The target is an EthD domain-containing protein from Alphaproteobacteria, possibly one domain of a longer chain: MIKLIYALRRRNDFSLQAFHERWLVHGRLVTEVAAAIRASDYFQSHTIDAPVNVQLAAMRGITAPPFDGVAEIWWTSLDELMIGAASREGQAAYARLLEDERQFIDLANSSIFLTEEHTIFGNRGRR

The starting binder is a 64-residue minibinder: DEEREEVAAFFDRFGRQVFAHFLRELRERKRRGDPEGVRQVRRQYRRFMRQKRRARRRGLAEFD

The site is a largely helical stretch of the target from L78 to Q91, with loop residue R38 nearby. Binder helix 1 lays V7, F10, F11 and F14 across the target's nonpolar M82, A85 and A86, while E3 and E6 meet target R88. On binder helix 2, A55 rests against target D79 and M82, R54 and R58 face the acidic D79 and E80, and E62 pairs with target R38.

Every structure here is predicted, and every outcome comes from scoring those modelled interfaces rather than from measurement. All mutations are in the binder, and each candidate is made from, and compared with, the best design so far.

## Candidate 1

E2->A removes a glutamate that grazes target R88, and F48->R replaces a helix 2 phenylalanine with no consistent target contact. The candidate ranks far lower, and the model cannot place it with confidence. The old contacts do not explain this, though putting a charge in place of a large nonpolar group may disturb packing beside the interface.

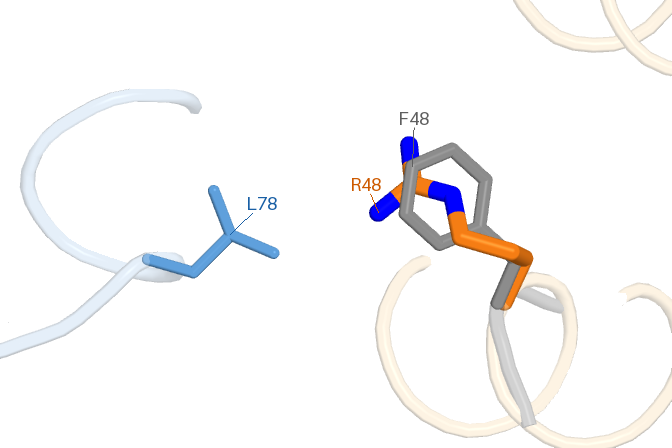
F48->R, overlaid on the earlier design's pose near target L78, with the old side chain gray, the new one orange and target residues blue. Here and below, any dashes link polar atoms that lie close in one sampled model; some don't hold up in repeat predictions, and the text doesn't count them.

## Candidate 2

F14->Y adds a hydroxyl to the ring lying on target M82, and R54->Q removes an arginine that forms a salt bridge with target D79. By the model, this binder is less likely to bind. Y14 still meets M82, and Q54 hydrogen-bonds to D79. A neutral amide is probably a poorer partner for the carboxylate, though the hydroxyl could also cost something.

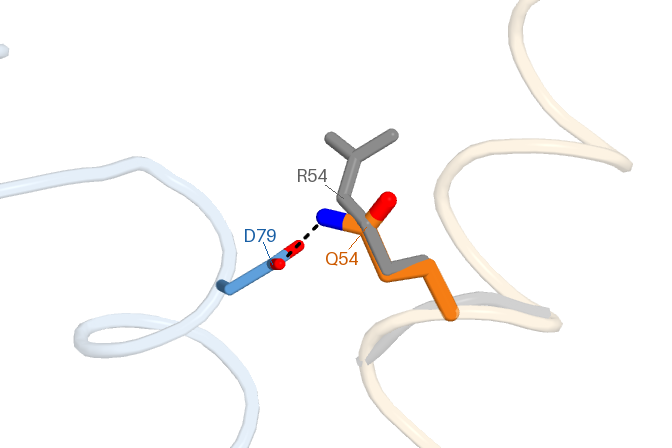
R54->Q beside target D79.

## Candidate 3

V7->W enlarges a residue resting on target A86, while F10->V shrinks one covering A85 and A86. The result is far inferior by the score. W7 reaches target I83, A86 and S87, even hydrogen-bonding to the I83 backbone, but V10 trades A85 for Q91 and binder E3 leaves target R88. Redistributing the bulk may unseat helix 1, despite the added contacts.

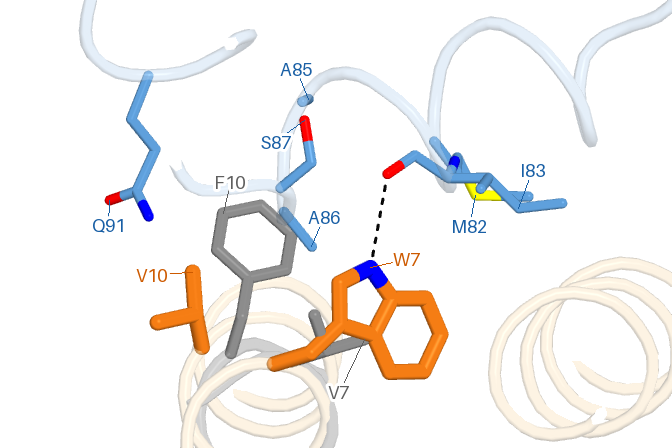
V7->W and F10->V among target M82, I83, A85, A86, S87 and Q91.

## Candidate 4

A55->Y puts a ring where a methyl group meets target D79 and M82. R58->N removes an arginine that pairs with target D79 and E80 and leans on I83. Together they are predicted to destabilize the complex severely, and no reliable pose emerges. Tyrosine probably lacks room, and the loss of charge may compound the problem.

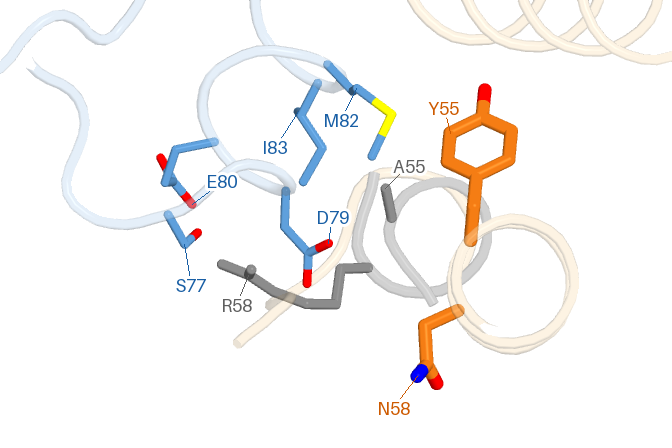
A55->Y and R58->N, overlaid on the earlier pose by target D79, E80, M82 and I83.

## Candidate 5

R47->K changes a residue with no persistent target contact, and E62->D shortens the glutamate paired with target R38. This candidate ranks worse. K47 also stays clear of the target, and D62 only brushes R38. The lost salt bridge is the visible difference, but either mutation could be responsible.

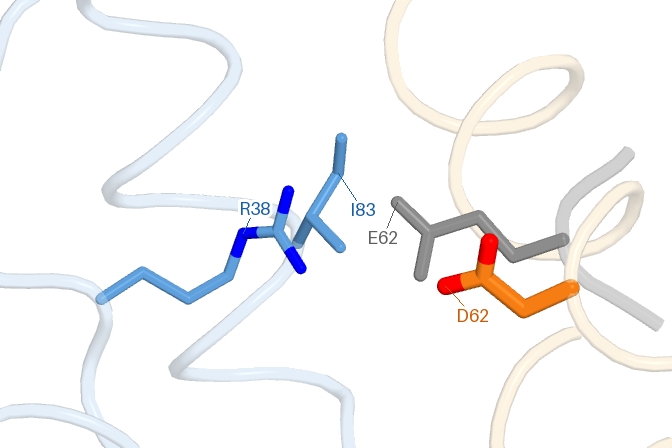
E62->D near target R38 and I83.

## Candidate 6

F14->L replaces the ring on target M82 with a smaller, branched side chain. Q51->S shortens a residue that lightly touches target L78, D79 and M82. The candidate ranks higher and becomes the best design so far, so both mutations carry forward.

L14 keeps the M82 contact, and S51 remains only lightly engaged. The gains appear elsewhere: binder F48 now packs against target L78 and M82, and binder K52 against M82. Trimming these side chains may let helix 2 settle onto the nonpolar patch, although their contributions cannot be separated.

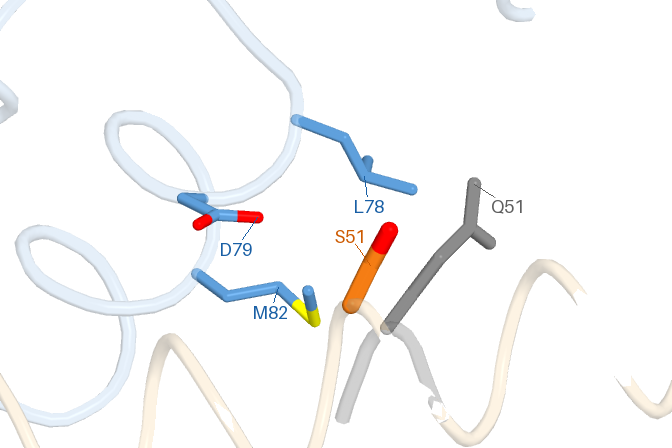
Q51->S beside target L78, D79 and M82.

## Candidate 7

R54->K keeps a positive charge opposite target D79. R58->D reverses the charge of a residue that pairs with target D79 and E80, touches I83 and lies near the positive R38. Binding becomes less likely, by the model. K54 preserves its salt bridge, whereas D58 loses the arginine's pairings and brings negative charge close to D79. That repulsion is a likely cause.

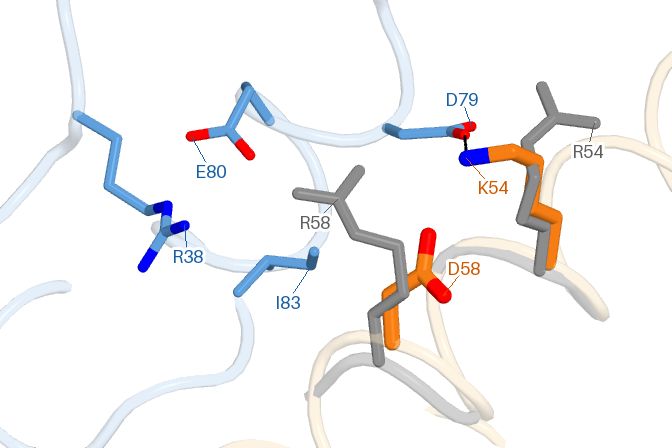
R58->D and R54->K with target R38, D79, E80 and I83.

## Candidate 8

A55->P alters the alanine against target D79 and M82, and E62->R reverses the charge paired with target R38. The design ranks far worse, with no trustworthy placement on the target. Proline lacks the backbone NH that a helix uses for hydrogen bonding and may distort helix 2, while R62 could repel R38.

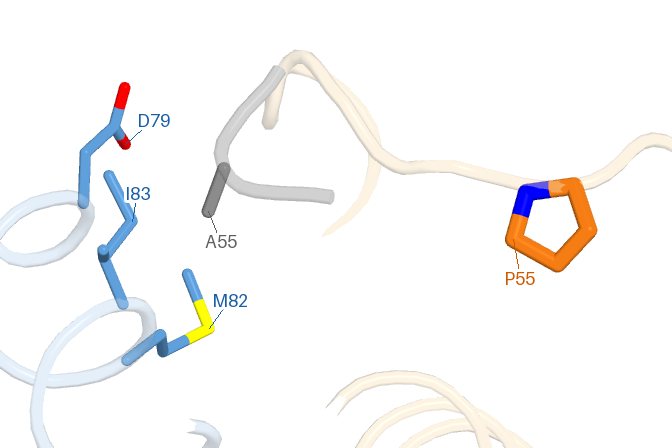
A55->P, overlaid on the earlier pose near target D79, M82 and I83.

## Candidate 9

F10->N and L14->T put polar side chains in place of those covering target A85 and A86, and M82, respectively. The ranking is essentially unchanged, and neither mutation is kept. T14 loses steady contact and binder F48 leaves target L78, but N10 hydrogen-bonds to the A86 backbone and touches Q91. Binder F11 also reaches target I83, and E6 packs against R88. Gains and losses seem to balance.

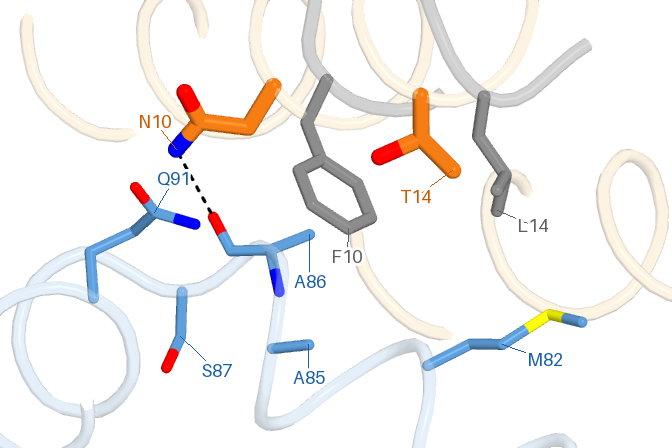
F10->N and L14->T with target M82, A85, A86, S87 and Q91.

## Candidate 10

F11->M replaces the ring on target M82 and A86, and L14->M changes the neighboring contact with M82. By the score, the pair is inferior. Both methionines keep those contacts, and M11 adds target I83, so the contacts offer no clear explanation. Flexible methionines may cost more to hold in place than the side chains they replace.

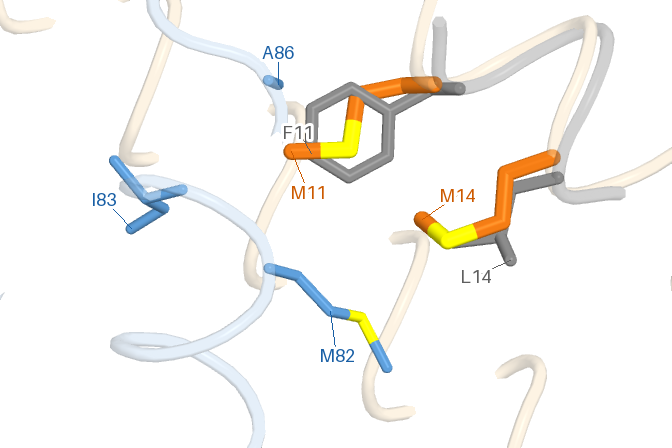
F11->M and L14->M against target M82, I83 and A86.

## Candidate 11

E2->S changes the residue skimming target R88, and E62->Q neutralizes the partner of target R38. This candidate ranks about level with the best design so far, which stays in place. S2 still skims R88, Q62 merely brushes target I83, and binder R58 loses its salt bridge to D79. Neither that bridge nor the one to R38 appears essential, so candidate 5 probably reflects more than a lost ion pair.

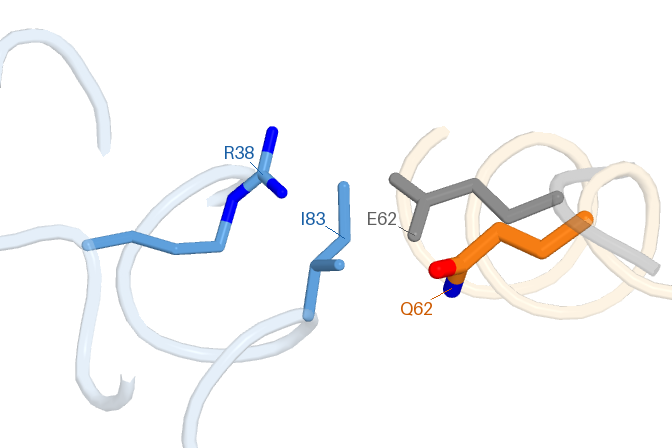
E62->Q near target R38 and I83.

## Candidate 12

E6->P removes a salt bridge with target R88, and G59->A adds a methyl group where glycine just reaches target I83. The model rates this binder much less likely to bind. A59 does pack against I83, but P6 makes no lasting contact and binder E3 also loses R88. Proline probably both removes the charge pairing and disturbs the start of helix 1, though a cost from A59 cannot be excluded.

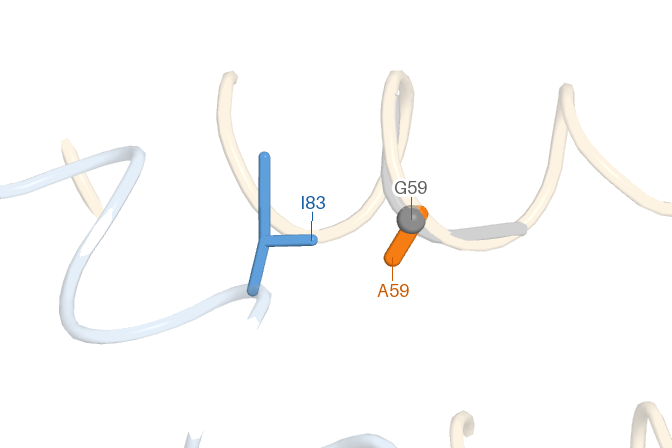
G59->A beside target I83.

## Candidate 13

E3->R reverses the charge of a residue lying against target R88, and L14->F restores the original ring on target M82. The combination ranks lower. R3 gains a salt bridge with target E89 but sits close to the like-charged R88, while F14 still touches M82. Repulsion may offset the new pairing, and the larger ring may undo some of the gain from candidate 6.

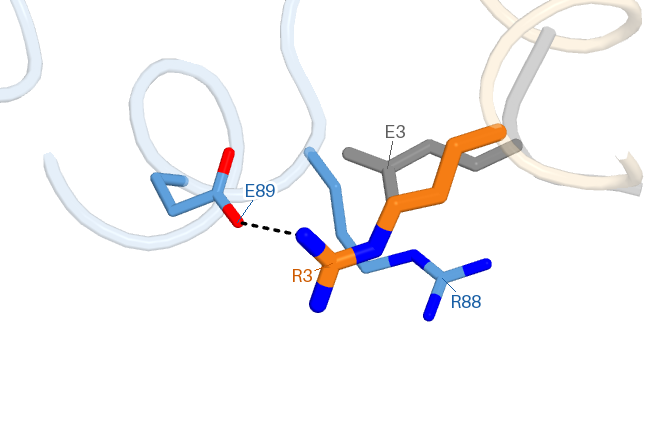
E3->R with target R88 and E89.

## Candidate 14

E3->L makes the residue against target R88 nonpolar, and V7->I adds a carbon to the one on target A86. The prediction is a strongly destabilized complex. L3 still lies against R88 but offers no complementary charge, and I7 scarcely reaches A86. As in candidate 3, a larger residue at position 7 may fit poorly, although these modest contact changes do not fully explain the drop.

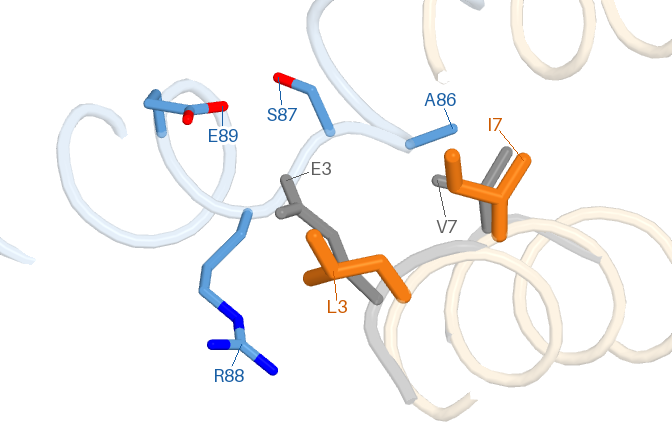
E3->L and V7->I with target A86, S87, R88 and E89.

## Candidate 15

E6->P again removes the salt bridge to target R88, now alongside A55->H at the contact with target D79 and M82. The candidate ranks much lower, and its pose is too uncertain to interpret. The same proline left a readable pose in candidate 12, whereas tyrosine, proline and histidine at position 55 all accompany its loss. This suggests a tight space that suits alanine.

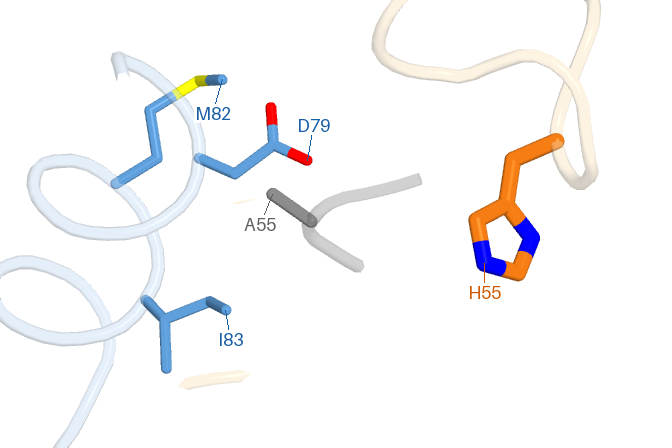
A55->H, overlaid on the earlier pose by target D79, M82 and I83.

## Candidate 16

F10->H puts a more polar ring over target A85 and A86. R58->N removes the arginine engaging target D79, E80 and I83. This design is inferior by the score. H10 keeps only A86, N58 makes just glancing contact with D79 and I83, and binder L14 leaves target M82. Since a polar residue at position 10 is tolerated in candidate 9, losing the long, positive R58 is the likelier cause.

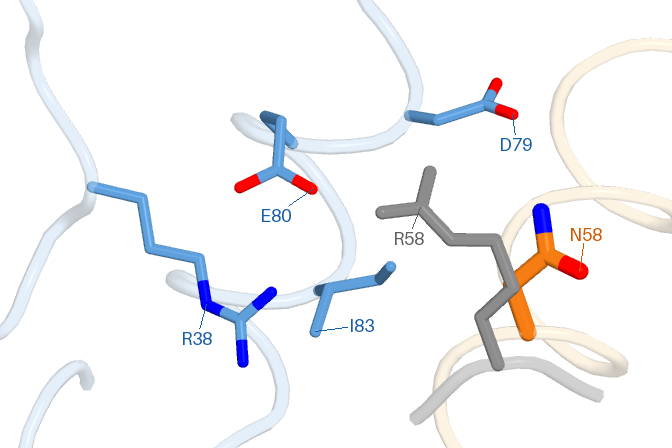
R58->N near target R38, D79, E80 and I83.

## Candidate 17

A8->N changes a helix 1 residue with no regular target contact, and K52->Y replaces the lysine packed against target M82. The candidate ranks better, and both mutations are kept. N8 stays off the target and Y52 only grazes M82, while the salt bridges from binder R58 to target D79 and binder E62 to target R38 disappear. These changes do not explain the gain, which might come from a subtle shift in how the helices sit.

## The best design

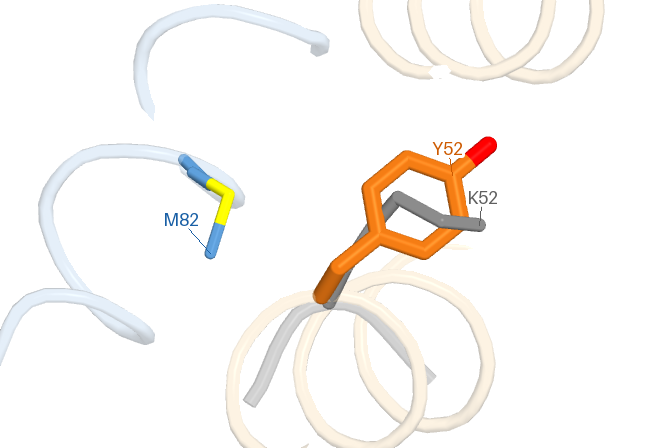
K52->Y beside target M82.

The best design overall carries A8->N, F14->L, Q51->S and K52->Y: DEEREEVNAFFDRLGRQVFAHFLRELRERKRRGDPEGVRQVRRQYRRFMRSYRRARRRGLAEFD

It ranks far higher than the starting binder, and its predicted interface is confident. Binder S51 hydrogen-bonds to target D79, and binder R47 forms a salt bridge with target loop residue E116.

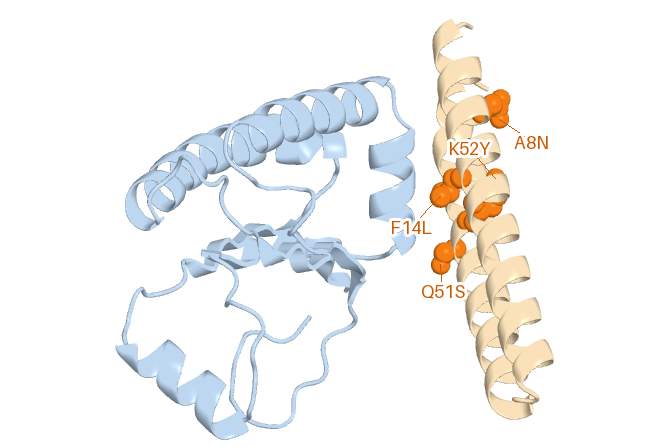
The whole final complex, with the target pale blue, the binder pale orange and side chains that differ from the start as orange spheres.

## What this target wants

Because mutations come in pairs, preferences at single positions remain inferences. The predictions favor nonpolar cover for target L78, M82, A85 and A86, supplied by binder V7, F10, F11, L14 and F48. Fit seems to matter more than bulk, with valine at 7, leucine at 14, serine at 51 and especially alanine at 55. Positions 10 and 14 show some latitude, since they tolerate asparagine and threonine together.

Around this patch, the predictions favor acidic binder residues at 3 and 6 facing target R88, and positive ones at 54 and 58 facing target D79 and E80. The pairing of binder E62 with target R38 looks dispensable. They disfavor proline in the contacting helices, larger side chains at 7 and 55, arginine at 48, and charge reversals beside target D79 or R88.